# Editing a minibinder against a Streptomyces peptidase inhibitor

A tryptophan on a helix of the target, a peptidase inhibitor from a Streptomyces species, meets a cluster of side chains from the second helix of a 71-residue minibinder. Nearby, the binder's fourth strand pairs with a target strand through backbone hydrogen bonds. All structures and binding effects here are computed predictions, with no experimental measurement behind them.

Target sequence (possibly one domain of the protein): MTFAVGGVMTTGTAASASTAGQADHGCESGWVCIYQGWEEWAASTPEHKYYRYGTYKFYNEFDIHMAFNNQTGGAKAYLCRNSNGTNCDKLLVADGVYSVNLTPYNSIKLTP

Starting binder: MEEIRYRVKFFDPPVPDRKEELEKIFRGVEVEKVSDKEFILIRRDPYHDLETILYVVYSNLGSEFSLQQLN

Backbone model:
């Protein structure tokens, strides 16, 4: 690791696990994250991050994305075919990493 | 090193020889079939970590799947 403190990061091994977000891929504990693709997953640069329970509409999310549910406490995340958080047929389990085609999905819903 | 178990679920249509395919690609990783779409990968080596398994599945086997470390 060659990053310095004060807004400069060293490359290589993180100072501690998850301090640079690489172990959690930029999706901190309690969050659900959507990545444009594999490169964004590998770079820890999620396209979208969600924390509060509720429904979040997708805009033009086509083809394969990576998704990571890092929620705690038994919380759930669903991919829903309608933009209003209904017709939800894919559950993203906690600690699961997904490669999924988002084309048919129009929202993600976070629940307890 | 204790064994580490991963669950792989495929959302694509079932493939008849998926277990054998996984065994071929993952040298030294034990594969247990749970169903036509769900497999448990068991490794005892330090090289087949979550990132490696995820990349290999992503690159070689299918477009839609999930991976979860179990222990």
């Amino acid at each position: 690791m060659t990053f310095a403190v004060g807004g400069v990061m060293t490359t290589g091994t993180a100072a501690s696990a998850s301090t640079a977000g690489q172990a959690d891929h930029g999706c901190e504990s309690g969050w659900v994250c959507i990545y444009q693709g594999w490169e964004e997953w590998a770079a820890s640069t999620p396209e979208h991050k969600y924390y509060r329970y509720g429904t979040y509409k997708f805009y033009n999310e086509f083809d394969i994305h990576m998704a990571f549910n890092n929620q705690t406490g038994g919380a759930k995340a669903y991919l829903c075919r309608n933009s209003n958080g209904t017709n939800c047929d894919k559950l993203l389990v906690a600690d699961g990493v997904y490669s999924v085609n988002l084309t048919p999905y129009n929202s993600i819903k976070l629940t307890p | 090193m204790e064994e580490i178990r991963y669950r792989v679920k495929f959302f694509d249509p079932p493939v008849p020889d998926r277990k054998e395919e996984l065994e071929k690609i993952f040298r030294g990783v034990e594969v247990e079939k749970v169903s036509d779409k769900e497999f448990i990968l068991i490794r005892r080596d330090p090289y087949h970590d979550l990132e490696t398994i995820l990349y290999v599945v992503y690159s070689n086997l299918g477009s839609e799947f999930s991976l979860q470390q179990l222990n």

Each round edits the current lead, initially the starting binder, and is compared with it. Edited positions always belong to the binder.

## Round 1: Glu51Gln + Phe65Thr

Glu51, on the second helix, hydrogen-bonds to target His25 and Trp41. Phe65, on the fourth strand, pairs backbones with target Ser99 and packs against it. The variant ranks far worse, and the model cannot place it reliably. Losing the negative charge, the aromatic ring or both could be responsible.

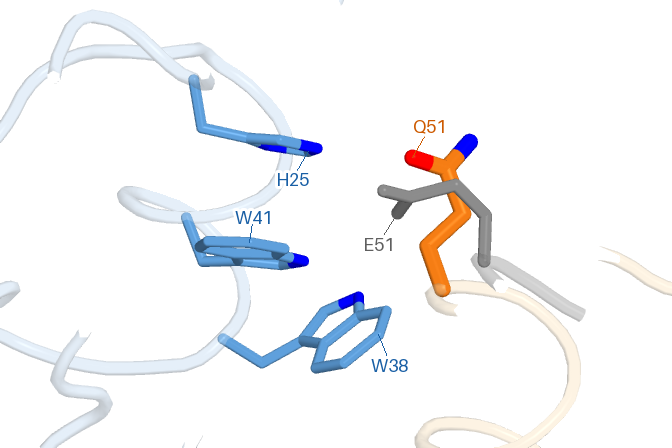
Glu51Gln laid onto the earlier pose beside target His25, Trp38 and Trp41, with the old side chain gray, the new one orange and target residues blue. These views use one predicted model apiece and draw its polar contacts as dashes; the text follows the consensus of the predictions, so the two can differ.

## Round 2: Phe11Val + Phe65Thr

Loop residue Phe11 rests on target Tyr98, while Phe65 lies against target Ser99. By the model, this variant is much less likely to bind. Again no dependable pose emerges. Phe65Thr is common to both rounds, which casts suspicion on it without isolating it.

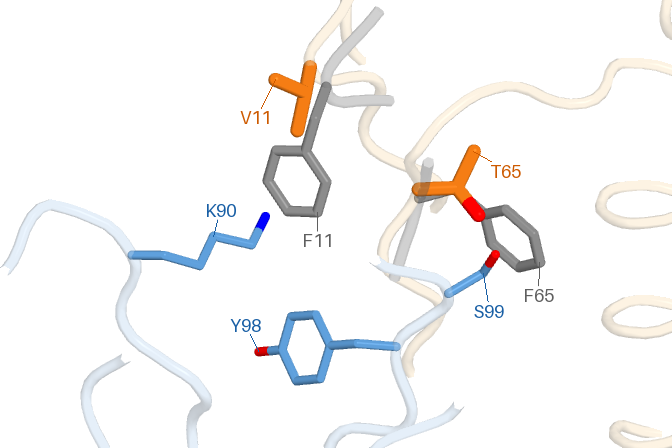
Phe65Thr and Phe11Val with target Lys90, Tyr98 and Ser99.

## Round 3: Phe11Val + Tyr55Val

Valines replace Phe11, which contacts target Tyr98, and Tyr55, which packs from the second helix onto target Trp38. The pair is predicted to destabilize the complex. Val55 still meets Trp38, but Val11 leaves Tyr98 and only grazes target Lys90. Smaller side chains probably bury less surface, though the cost cannot be divided between them.

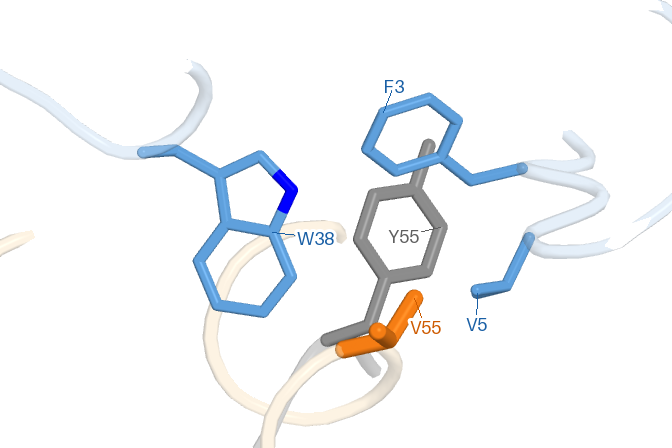
Tyr55Val with target Phe3, Val5 and Trp38.

## Round 4: Glu51Tyr + Leu67Ala

Glu51 holds the hydrogen bonds to target His25 and Trp41, and Leu67, on the fourth strand, pairs backbones with target Val97. A much weaker binder is expected. Tyr51 packs on target Trp38, Trp41 and Ala42 but makes neither hydrogen bond, and binder Leu54 loses target Met66. Ala67 keeps the backbone pairing. The new packing seems unable to offset the lost polar bonds, the trimmed leucine or both.

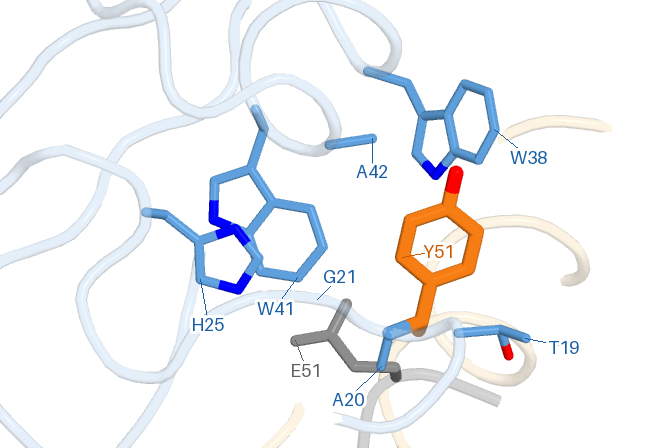
Glu51Tyr among target residues including His25, Trp38, Trp41 and Ala42.

## Round 5: Tyr55Phe

This edit removes the hydroxyl from the ring that lies against target Trp38. The ranking is essentially unchanged, and the current lead stays. Phe55 packs on the same tryptophan, suggesting that the hydroxyl contributes little.

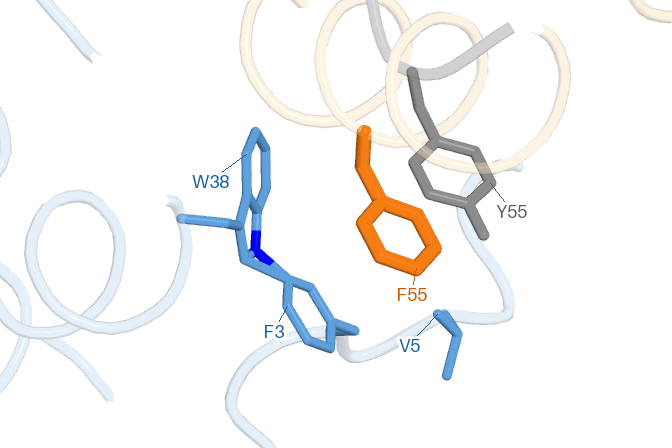
Tyr55Phe beside target Phe3, Val5 and Trp38.

## Round 6: Phe11Trp + Leu67Met

Phe11 touches target Tyr98, and Leu67 is backbone-bonded to target Val97. The combination ranks worse. Yet Trp11 spreads across target Lys90, Tyr98 and Val100, and Met67 keeps the pairing. Binder Tyr58 and Gln68 also gain packing on target Ile64 and Asp95, respectively. These contacts do not explain the decline.

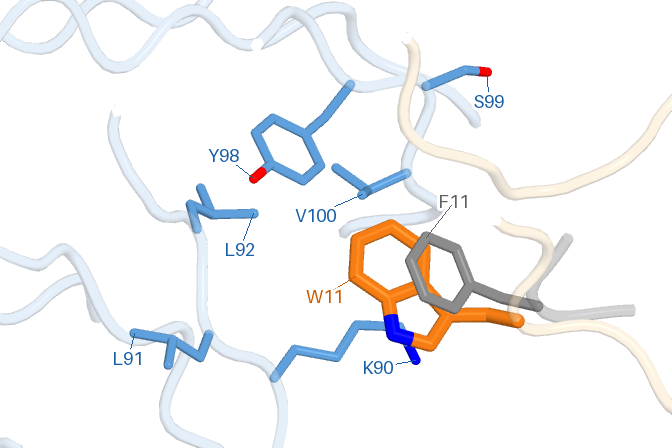
Phe11Trp with target residues including Lys90, Tyr98 and Val100.

## Round 7: Leu67Lys

Leu67, paired with target Val97, now changes alone to a positively charged residue. The edit is predicted to destabilize the complex severely, leaving no trustworthy pose. Lysine can make the same backbone bonds, so the side chain evidently matters. Perhaps leucine's nonpolar bulk helps seat the binder's strand.

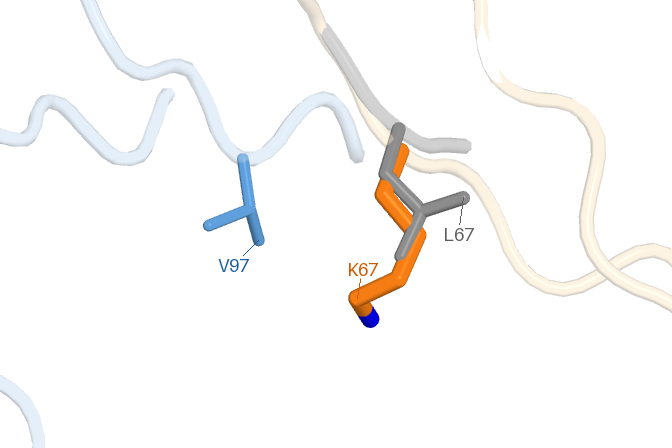
Leu67Lys next to target Val97.

## Round 8: Leu67Pro

Proline takes the same position opposite target Val97. This variant is expected to be a weaker binder. Pro67 loses the pairing and only brushes Val97, plausibly because proline has no backbone NH to donate. Binder Ser66 gains a hydrogen bond to the Val97 backbone, while binder Tyr58 bonds to the backbone of target Trp38 and packs on target Ile64. These gains may cushion the loss.

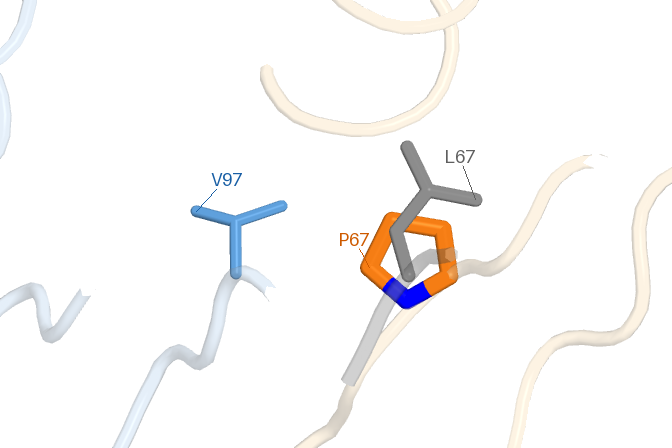
Leu67Pro next to target Val97.

## Round 9: Leu50Phe

Leu50, on the second helix, has no persistent contact with the target. The edit is predicted to stabilize the complex greatly, and the variant becomes the current lead. Phe50 packs on target Gln22 and Val97, although binder Glu51 loses its hydrogen bond to target Trp41. The larger ring likely bridges a gap that leucine leaves open, extending the helix's nonpolar contact surface.

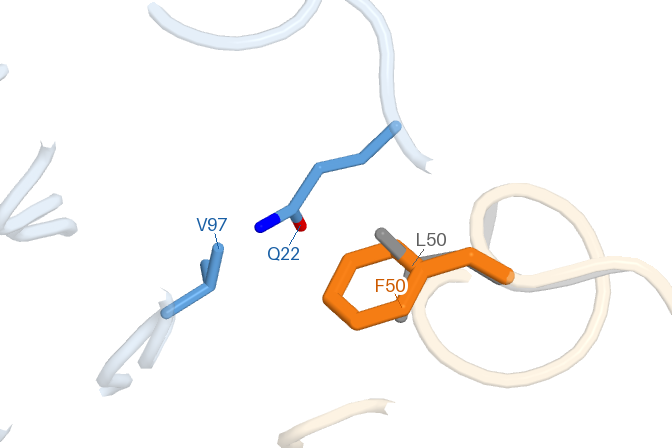
Leu50Phe with target Gln22 and Val97.

## Round 10: Phe26Leu + Gln68Ile

Phe26 sits in a loop with no lasting target contact, and Gln68, on the fourth strand, skims target Val93, Ala94 and Asp95. The pair ranks better, so both edits carry forward. Ile68 packs on Asp95, while Leu26 stays out of the interface. Isoleucine's preference for strands may steady this segment, but an effect of Leu26 on the fold is also possible.

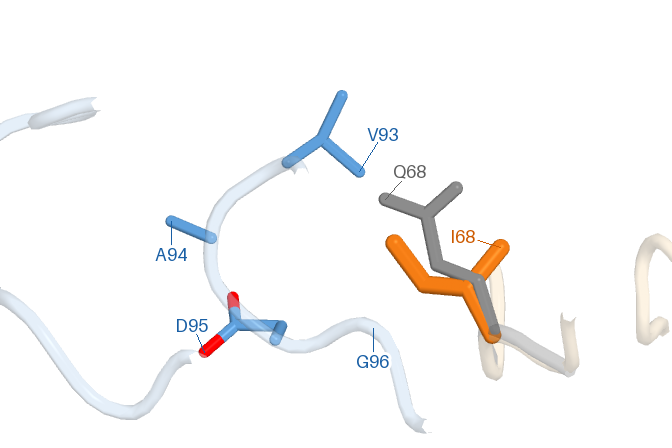
Gln68Ile alongside target Val93, Ala94, Asp95 and Gly96.

## Round 11: Glu51Arg

In the current lead, Glu51 hydrogen-bonds to target His25 and packs against it. Reversing its charge makes binding much less likely, by the model. Arg51 abandons His25 and lies on target Trp38 and Trp41. Binder Ser63 loses its backbone bond to target Ser99, while binder Phe11 and Glu64 gain packing and a salt bridge, respectively, with target Lys90. The site appears to prefer a compact, charged hydrogen-bond acceptor, which glutamine, tyrosine and arginine all fail to supply.

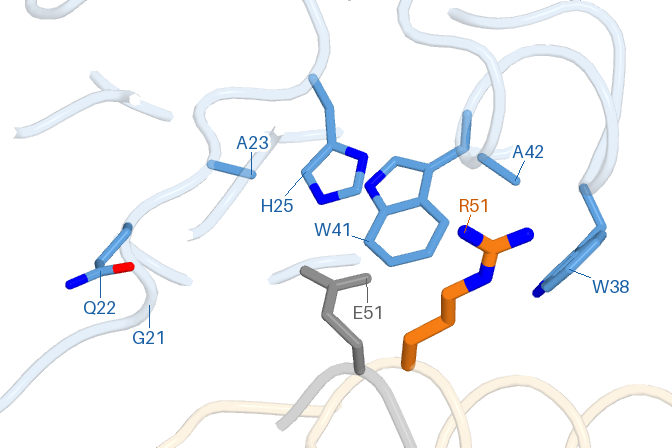
Glu51Arg among target residues including His25, Trp38 and Trp41.

## Round 12: Leu54Lys

From the second helix, Leu54 nestles among target Trp38, Trp41, Met66 and Val97. The lysine variant ranks far worse and has no credible docked position. Burying a charge among these nonpolar side chains would probably cost hydration with no partner to compensate.

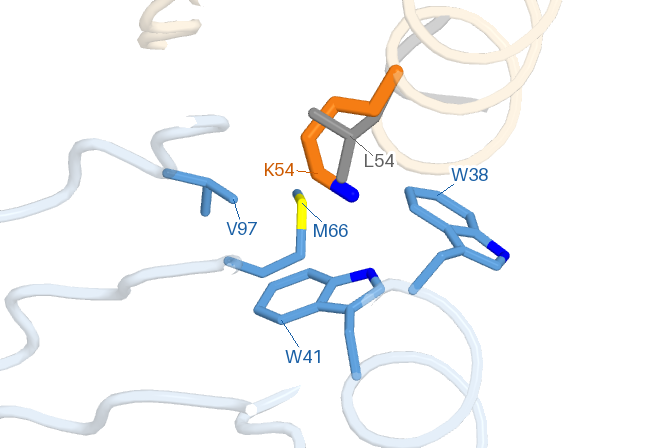
Leu54Lys laid onto the earlier pose, with target Trp38, Trp41, Met66 and Val97.

## Round 13: Tyr58Trp

Tyr58, one helical turn beyond Leu54, packs on target Trp38 and Met66. Predicted stability is about the same, and the edit is not kept. Trp58 retains Trp38 but loses Met66, so the larger ring seems to find no additional useful surface.

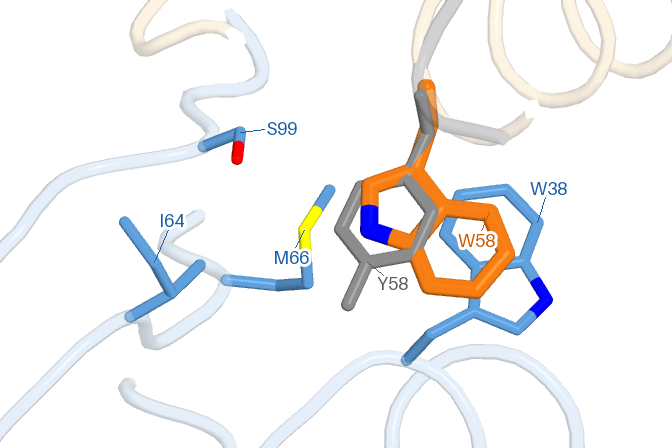
Tyr58Trp with target Trp38, Ile64, Met66 and Ser99.

## Round 14: Glu64Asp

Loop residue Glu64 packs on target Val100 and Asn101 and hydrogen-bonds to the Asn101 backbone. The model expects a weaker binder from the shorter acid. Asp64 keeps the hydrogen bond but loses the packing. Since the charge is unchanged, glutamate's extra methylene probably provides useful reach and contact.

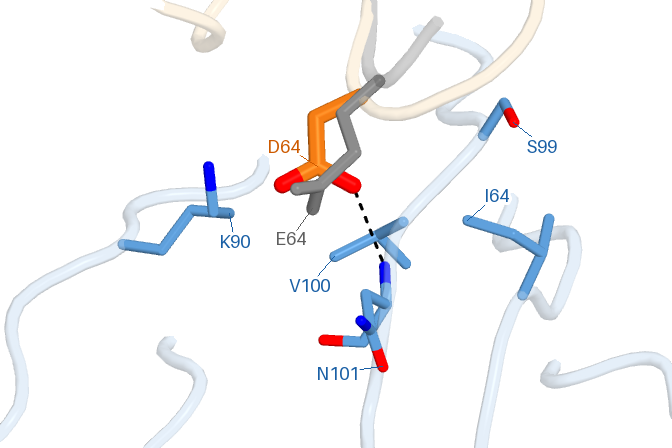
Glu64Asp with target Ile64, Lys90, Ser99, Val100 and Asn101.

## Round 15: Phe50Leu + Glu64Asp

Phe50, against target Gln22 and Val97, reverts to leucine, and Glu64, against target Val100 and Asn101, is shortened again. Together they are predicted to destabilize the complex sharply. No reliable pose remains. The drop exceeds that of Glu64Asp alone, supporting the value of the ring at position 50.

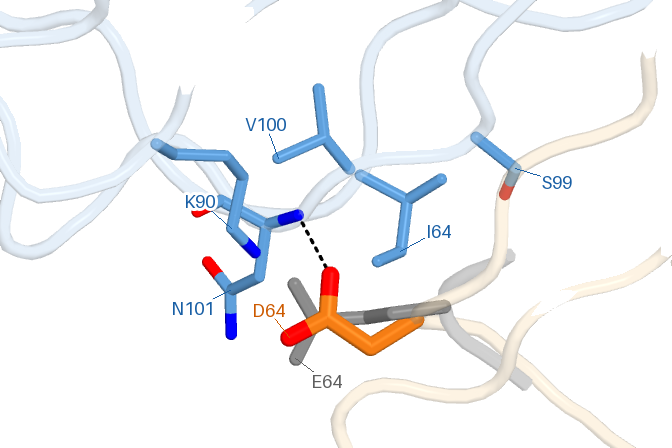
Glu64Asp in the double variant, with target Ile64, Lys90, Ser99, Val100 and Asn101.

## Round 16: Val56Ile + Ser66Gly

Val56, on the second helix, makes no regular target contact, while Ser66, on the fourth strand, packs on target Tyr98. The variant is expected to be a stronger binder and becomes the current lead.

Ile56 remains out of contact, and Gly66 only lightly meets target Val97 and Tyr98. The pose shifts: binder Phe11 gains target Lys90 and Val100, Glu51 regains its hydrogen bond to target Trp41, and Ser63 loses its backbone bond to target Ser99. Glycine may give the binder room to settle, or isoleucine may adjust its internal packing; the two effects are not separated.

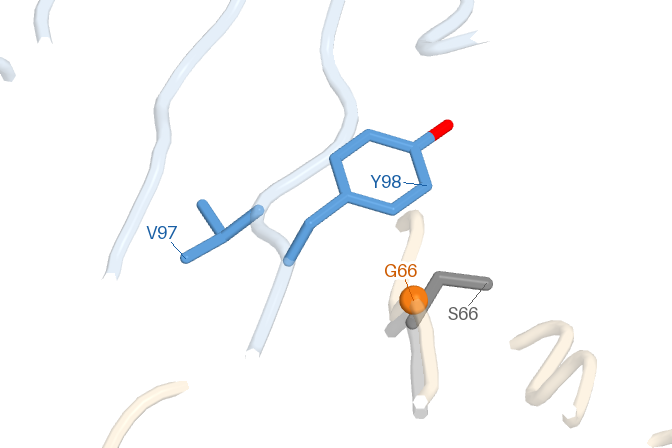
Ser66Gly beside target Val97 and Tyr98.

## Round 17: Glu64Lys

Glu64 now forms a salt bridge with target Lys90, besides its packing on Val100 and Asn101 and its bond to the Asn101 backbone. With lysine here, the design ranks far worse. The binder adopts a different pose in which Lys64 has no stable target contact. Losing the hydrogen-bond acceptor and placing a positive charge near Lys90 are likely causes.

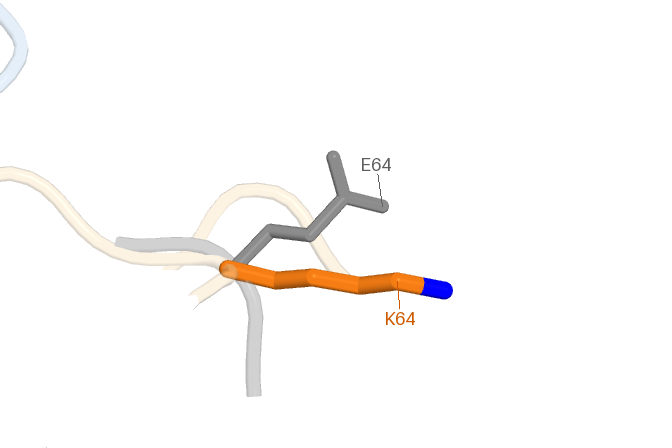
Glu64Lys, with the old binder laid onto the new pose and no target residues drawn.

## Round 18: Tyr58Gln

A polar amide replaces the ring that packs on target Trp38 and Met66. By the model, the variant is about as likely to bind, so the current lead stands. The pose shifts, and Gln58 touches Trp38 but not Met66. As with tryptophan, the Met66 contact from this position appears dispensable.

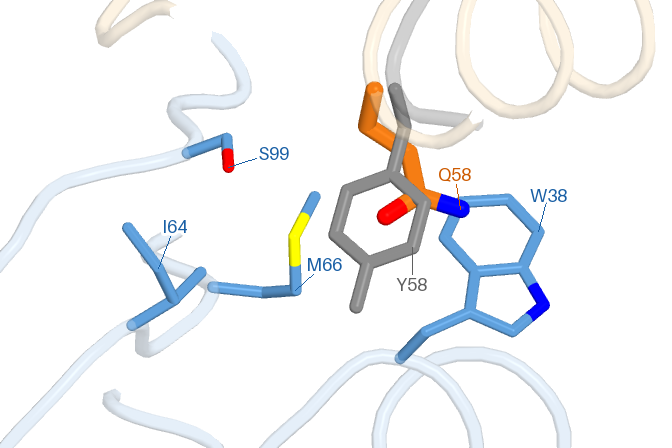
Tyr58Gln with target Trp38, Ile64, Met66 and Ser99.

## The final design

The best design comes from round 16 and carries Phe26Leu + Leu50Phe + Val56Ile + Ser66Gly + Gln68Ile. It ranks far better than the start, and its interface is modelled with confidence.

Final binder: MEEIRYRVKFFDPPVPDRKEELEKILRGVEVEKVSDKEFILIRRDPYHDFETILYIVYSNLGSEFGLIQLN

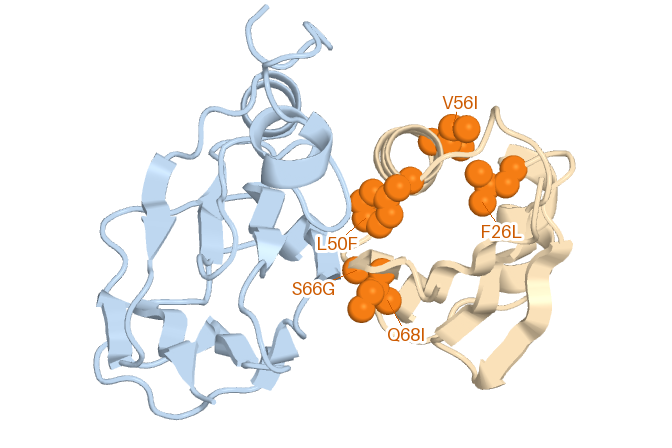
The final complex, with the target pale blue, the binder pale orange and side chains that differ from the start shown as orange spheres.

## What this target wants from a binder

On the binder's helix, the predictions favor nonpolar Leu54 in the patch formed by target Trp38, Trp41, Met66 and Val97, with aromatic Phe50 reaching Val97 and acidic Glu51 bonding to target His25 and Trp41. Against Trp38, position 55 accepts tyrosine or phenylalanine, and position 58 accepts tyrosine, tryptophan or glutamine.

Along the binder's strand, they favor backbone pairing from Phe65 to target Ser99 and from Leu67 to target Val97. In the loops, Glu64 has the length and charge to engage target Lys90, Val100 and Asn101, while Phe11 covers Tyr98 and its neighbors. Gly66 and Ile68 are favored only as parts of paired edits, and the evidence for phenylalanine at 11 and 65 is similarly indirect.

The predictions argue against a positive charge at binder positions 51, 54, 64 or 67, proline at 67, and shorter side chains at 50 or 64. Added contacts alone are an unreliable guide, especially when they replace the hydrogen bonds of Glu51.